The starting design was an 82-residue minibinder against an oxidoreductase from Enterobacteriaceae, or possibly one domain of that enzyme.

Target: MIRFAVVGTNWITKQFVDAAHETGKYKLTAIYSRSLEQAQAFAKDYPVEHLFTSLDELAQSPDVDAVYIASPNSLHFPQTRCS

Starting design: SNGSSGKLDKKLVKIMLDQAKIMQKIAKDNPELREEAKKVIEVIEKYLENGDESLLKEIREDFEKLRKKAKSPDFDIDFFII

Co-folded model of the target and the binder:
């Protein structure tokens, strides 16, 4: 079971989460948004243990194995897990 | 650091297969994207069935093409392990 976070709370993200859950191999555990209000709204349809407004905190979460990004322009995601 | 970073292993390839299938499903309005996803799925399934490591270069190249086709002018789409 791969635990994943989403970066972005739009229709593309919803489609990904639904499809990922359908496989039975992925579980949404975290939502990132620059707006806590937007993350909370998304969590009403997709309950999670963590809401993040900091990408650094998301990247360090022990409950996240993977990240799905669907957001305006490239975000600079900190990729520190591979040494 | 031991050897997994520039090389695809079976765990990563299985994740790439899942991502290609998800992309194929959500790309209903983009036949070129769906066709690219189909190519990636076929090559990966061949690799998983017969263990032919010569396919790994093609898998990496085709997946990168798929990733590029999934981008829109206003959105970046990506999936990666952390």
């Amino acid at each position: 079971m791969i635990r994943f976070a989403v970066v972005g709370t739009n229709w593309i993200t919803k489609q990904f989460v639904d499809a990922a859950h359908e496989t039975g191999k992925y579980k949404l555990t975290a939502i990132y948004s620059r707006s806590l209000e937007q993350a909370q709204a998304f969590a009403k349809d997709y309950p999670v243990e963590h809401l993040f407004t900091s990408l650094d905190e998301l990247a360090q979460s022990p409950d996240v194995d993977a990240v799905y990004i669907a957001s305006p322009n490239s975000l600079h995601f900190p990729q520190t897990r591979c040494s | 650091s031991n050897g997994s970073s520039g090389k695809l292993d079976k765990k990563l390839v299985k994740i790439m297969l899942d991502q290609a299938k998800i992309m194929q499903k959500i790309a209903k309005d983009n036949p070129e994207l769906r066709e690219e996803a189909k190519k990636v799925i076929e090559v990966i399934e061949k690799y998983l069935e017969n263990g032919d490591e010569s396919l790994l270069k093609e898998i990496r190249e085709d997946f990168e093409k798929l990733r590029k086709k999934a981008k829109s002018p206003d959105f970046d789409i990506d999936f990666f392990i952390i």

All structures and binding effects described here were predicted by computer, and none was measured.

The binder gripped the target with its first helix and its C-terminal tail. On the helix, I15 touched the target's I2, Q19 its F16, I22 its F16, A19 and A20, and I26 its Q15. Binder D18 and K25 formed salt bridges with target K25 and E22, respectively.

The tail ran as a strand beside the target's own. Binder D74, D76, D78, F80 and I82 made backbone hydrogen bonds with target N73, S71, I69, V67 and D65, in that order, while binder F75, I77, F79, F80 and I82 supplied hydrophobic side chains. Each mutant carried two swaps in the binder and was compared with the template, the best design up to that point.

## Mutant 1: K69A/I82Q

K69, in the binder's third helix, had no lasting target contact, while the terminal I82 nestled against target A59, V64, V67 and F77. Predicted binding was far weaker, and the mutant could not be placed reliably. A polar amide probably suited that hydrophobic patch poorly, though K69A may have contributed.

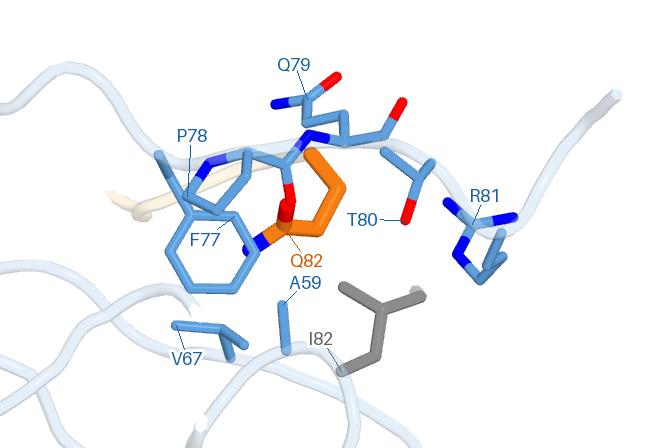
I82Q overlaid on the template's pose near target A59, V67 and F77, with the old side chain gray, the new one orange and target residues blue. In every panel, a dashed line is a polar contact in that particular model; only those that persist from model to model count as bonds in the text.

## Mutant 2: G3V/K28R

Both G3 and K28 lay in binder loops, without steady contact with the target. The mutant came out far behind in the prediction. Its position on the target was uncertain, and the template's contacts offered no explanation.

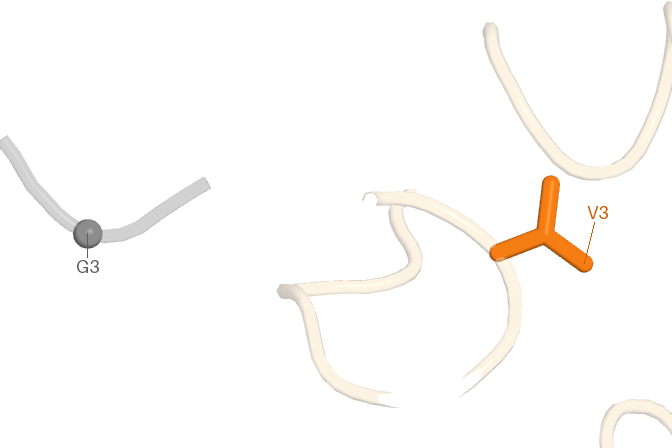
G3V overlaid on the template's pose, with no target residue close enough to draw.

## Mutant 3: Q19E/F80M

On the binder's first helix, Q19 rested against target F16. On its strand, F80 touched target V67, I69, F77 and Q79. Predicted affinity fell. E19 no longer met F16, and M80 kept the backbone bond to V67 but lost the side-chain contact with it. A carboxylate may be unwelcome beside a phenyl ring, and methionine may fill the site less well than phenylalanine. Either could explain the drop.

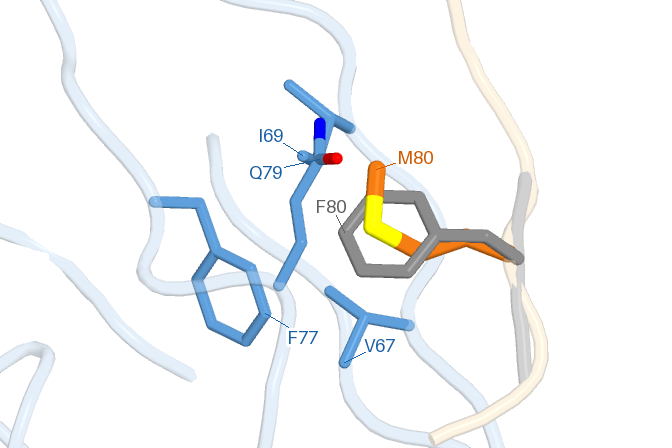
F80M with target V67, I69, F77 and Q79.

## Mutant 4: D76E/F79Y

Binder D76 paired its backbone with target S71 and touched N73, while F79 sat among target F16, Y26, A66, V67 and Y68. Predicted binding was much weaker, with no dependable binding mode. Tyrosine's hydroxyl may have lacked room or a partner in that largely nonpolar pocket, but the longer acid at 76 was not tested separately.

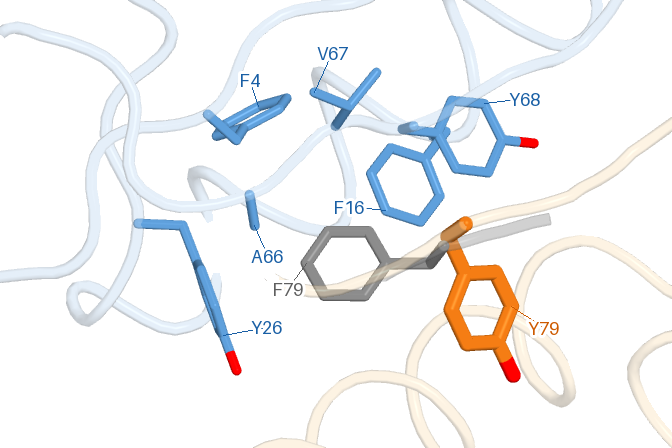
F79Y among target F16, Y26, A66, V67 and Y68.

## Mutant 5: D78N/I82P

Binder D78 made a backbone bond to target I69. I82 made one to target D65, besides covering the patch around V64 and V67. Predicted affinity fell sharply, and the complex was left poorly defined. Proline has no backbone NH and restricts the chain, so it plausibly disrupted the end of the pairing as well as removing isoleucine's fit. The share of D78N was unknown.

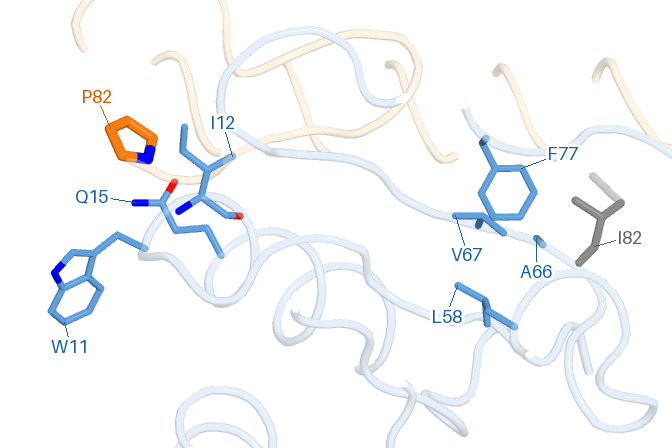
I82P overlaid on the template's pose, with target residues including L58, A66, V67 and F77.

## Mutant 6: S5W/I26V

S5, in the binder's N-terminal loop, had no regular partner on the target, and I26 on the first helix touched target Q15. This pair came out far ahead in the prediction and became the template. V26 still touched Q15, W5 found no steady target contact, and binder F80 lost touch with target Q79. These contacts did not explain the gain. An effect on the binder's own fold was possible, but neither swap could be credited alone.

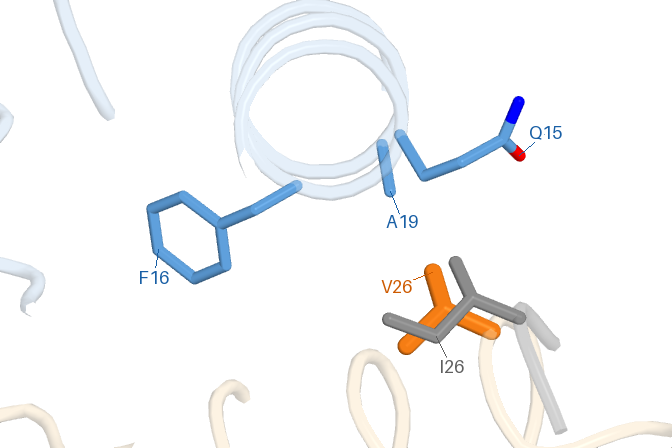
I26V with target Q15, F16 and A19.

## Mutant 7: I77F/F80Y

On the binder's strand, I77 lay against target I12, Y68 and A70, and F80 against target V67, I69 and F77. Predicted binding was far weaker, and no trustworthy arrangement emerged. Both swaps added bulk where the strand met the target, so crowding at either site could have disturbed the pairing.

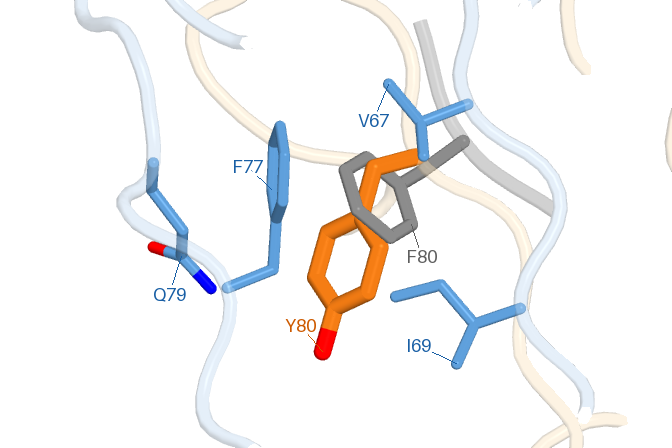
F80Y beside target V67, I69, F77 and Q79.

## Mutant 8: K39R/F80Y

K39, in the binder's second helix, made no sustained target contact, while F80 covered target V67, I69 and F77. Predicted affinity dropped steeply. R39 stayed clear of the target, and Y80 kept its backbone bond but no longer rested its ring on V67. Binder I22 also lost target A19, and binder I82 traded contact with target F77 for D65. The added hydroxyl may have shifted the ring and unsettled the tail.

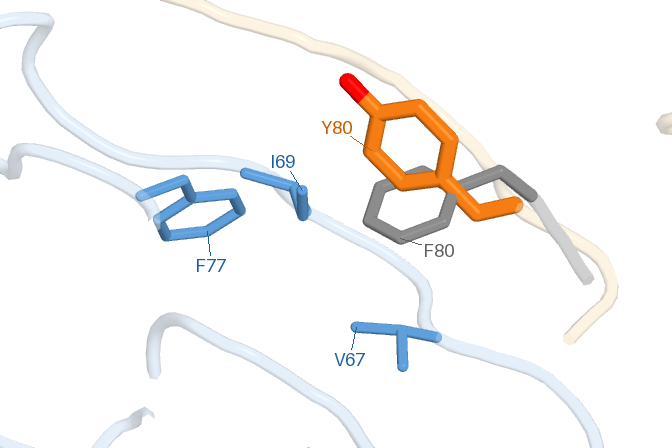
F80Y with target V67, I69 and F77.

## Mutant 9: P73I/F75I

In the loop leading into the binder's strand, P73 hydrogen-bonded through its backbone to target N73, and F75 touched target I12, A70, S71 and P72. The prediction put the mutant far behind, without settling on a placement. Losing proline may have loosened the loop, and isoleucine may have been too small to cover the surface that the ring had spanned.

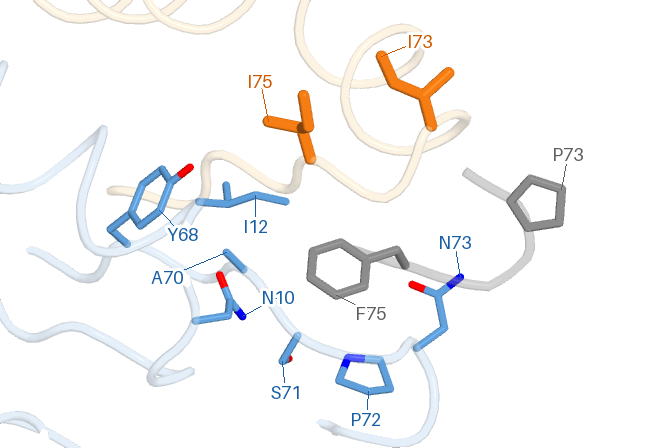
P73I/F75I overlaid on the template's pose near target I12, A70, S71, P72 and N73.

## Mutant 10: S72H/I77F

Binder S72, in the same loop, only grazed target N73, whereas I77 fitted against target I12, Y68 and A70. Predicted binding weakened greatly, and the docking was unreliable. This second loss with I77F suggested that the site lacked space for a ring, although histidine at 72 could also have mattered.

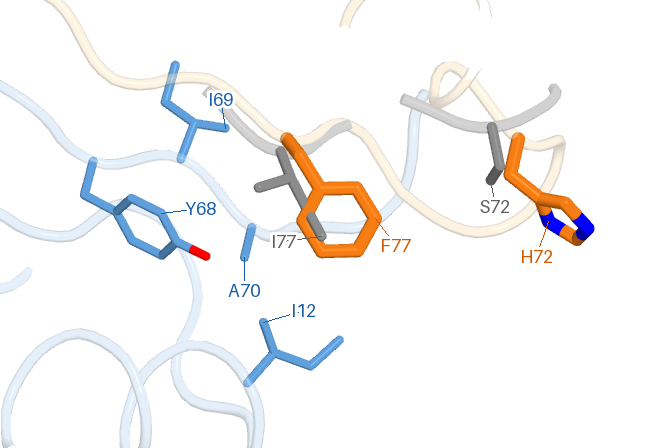
S72H/I77F with target I12, Y68, I69 and A70.

## Mutant 11: D18M/S72K

On the binder's first helix, D18 formed a salt bridge with target K25 and both touched and hydrogen-bonded to target Y26. S72 just brushed target N73. Predicted affinity fell a long way, and no clear bound position was found. Methionine could replace neither polar interaction, which was a likely cause, though both mutants that enlarged S72 also fared badly.

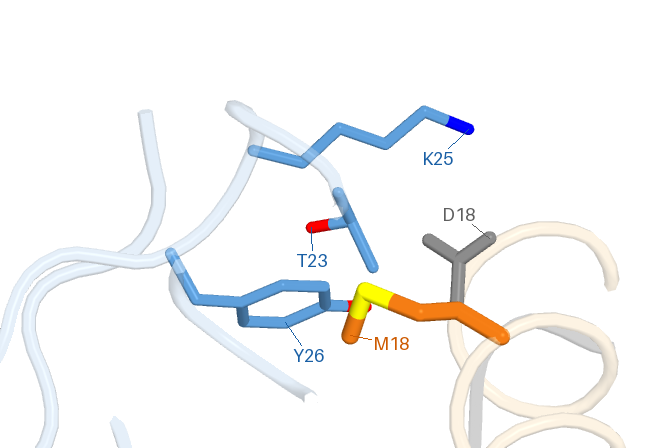
D18M overlaid on the template's pose near target T23, K25 and Y26.

## Mutant 12: S1D/D74G

The binder's S1 had a marginal contact with target Q79, and its loop residue D74 shared a backbone bond with target N73. The mutant came out well behind in the prediction, by a large margin. D1 had no steady contact, G74 kept the bond, and binder I82 gained a contact with target D65. Such small changes hardly explained the loss, though glycine may have made the approach to the strand too flexible.

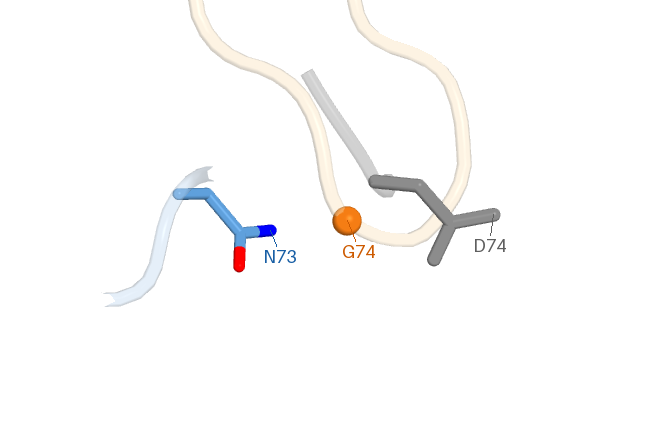
D74G beside target N73.

## Mutant 13: K11R/E35R

Neither K11 in the binder's first helix nor E35 in its second engaged the target consistently. Predicted affinity rose, and this mutant became the template, keeping S5W/I26V. The new arginines made no steady target contact either, so the interface did not account for the gain. The more positive charge or altered interactions within the binder might have helped.

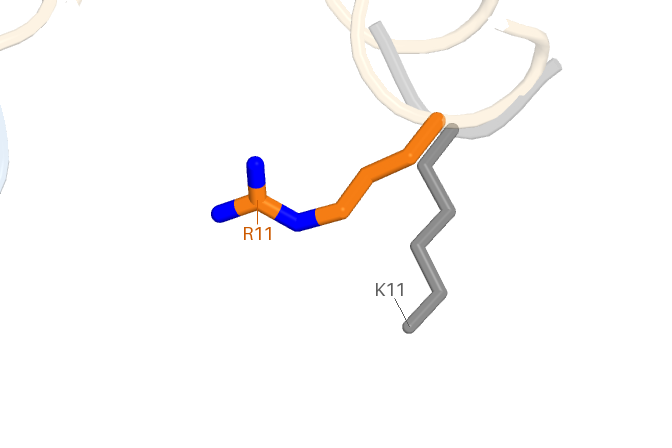
K11R, with no target residue near enough to show.

## Mutant 14: K28R/F80Y

Binder K28 had no stable contact with the target, and F80 still lay on target V67, I69 and F77. Predicted binding was much weaker. R28 remained unengaged, while Y80 reached target Q79 but again lost side-chain contact with V67, keeping the backbone bond. That repeated loss pointed toward tyrosine, although K28R had also been part of an earlier losing pair.

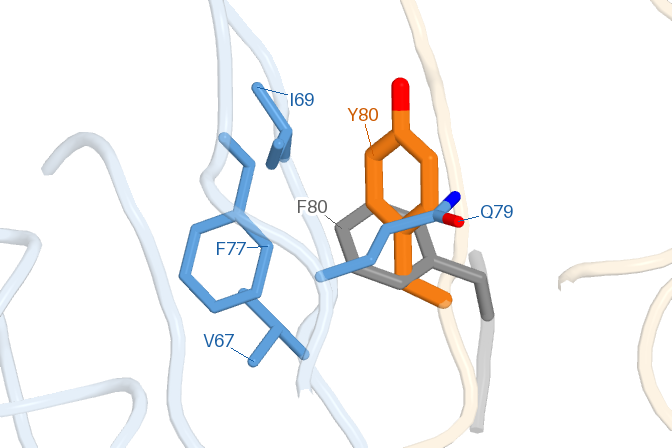
F80Y near target V67, I69, F77 and Q79.

## Mutant 15: I77F/I82Q

In this template, binder I77 touched target Y68 and A70, and I82 touched target A59, V64, V67 and F77. The mutant fell far behind in the prediction and could not be positioned with any certainty. Extra bulk at 77 and polarity at 82 may each have spoiled a hydrophobic contact, consistent with their earlier appearances.

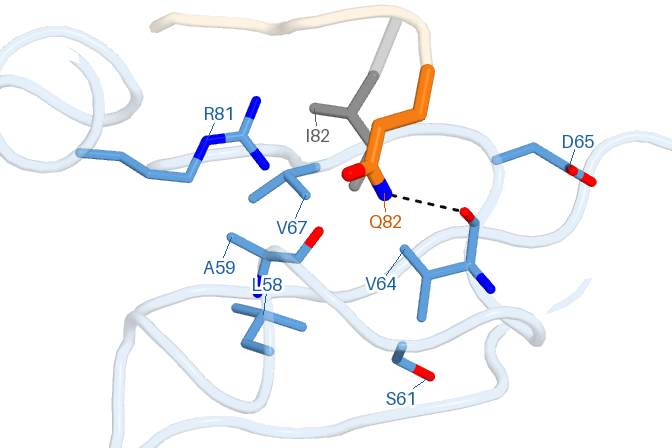
I82Q with target residues including A59, V64, D65 and V67.

## Mutant 16: F80Y/I82Q

Binder F80 and I82 both rested on target V67 and F77, with F80 also reaching I69, and I82 reaching A59 and V64. Predicted affinity fell heavily. Y80 lost V67 and picked up Q79. Q82 lost V67 and F77, touched A59 and D65, and hydrogen-bonded to the backbone of V64. Both residues kept their backbone pairing, and binder D78 and F79 gained contacts with target I69 and V67, respectively. These additions apparently could not make up for the lost hydrophobic fit.

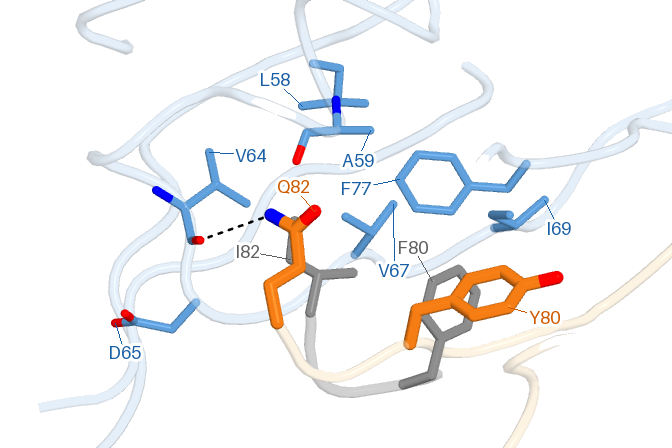
F80Y/I82Q with target A59, V64, D65, V67, I69 and F77.

## The resulting design

The best design overall was mutant 13, carrying S5W/K11R/I26V/E35R. It came out far ahead of the start in the prediction, with a confidently modelled interface.

Final design: SNGSWGKLDKRLVKIMLDQAKIMQKVAKDNPELRREAKKVIEVIEKYLENGDESLLKEIREDFEKLRKKAKSPDFDIDFFII

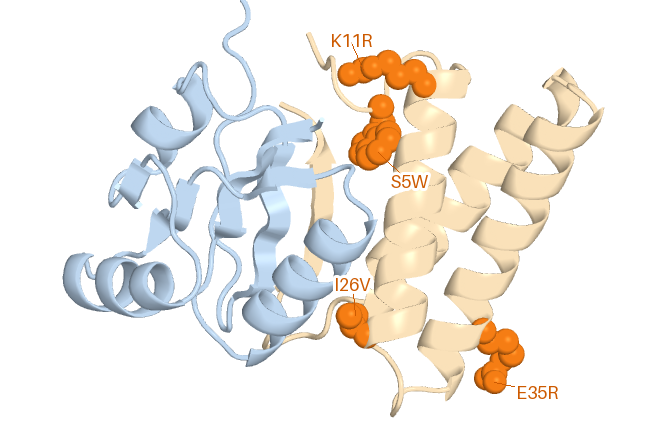
The whole final complex, with the target pale blue, the binder pale orange and side chains that differ from the start as orange spheres.

## What the target favored

The predictions favored a binder strand paired along target D65 to S71 and lined with nonpolar side chains. Phenylalanine suited binder position 75 by target I12 and P72, position 79 by F16 and Y68, and position 80 by V67, I69 and F77. Isoleucine suited position 77 by target Y68 and A70, and position 82 by A59, V64 and V67.

On the binder's helix, they favored keeping an acid at 18 for target K25 and a neutral glutamine at 19 by F16, with valine at 26 by Q15. I15, I22 and the K25 salt bridge to target E22 persisted in the models but were never varied.

Swaps to avoid were tyrosine at 79 or 80, methionine at 18 or 80, glutamate at 19, a ring at 77, glutamine or proline at 82, and changes to the loop from 72 to 75. Because swaps always came in pairs, these were trends rather than isolated effects. Both predicted gains left the tail's sequence intact and came from swaps with little or no direct target contact.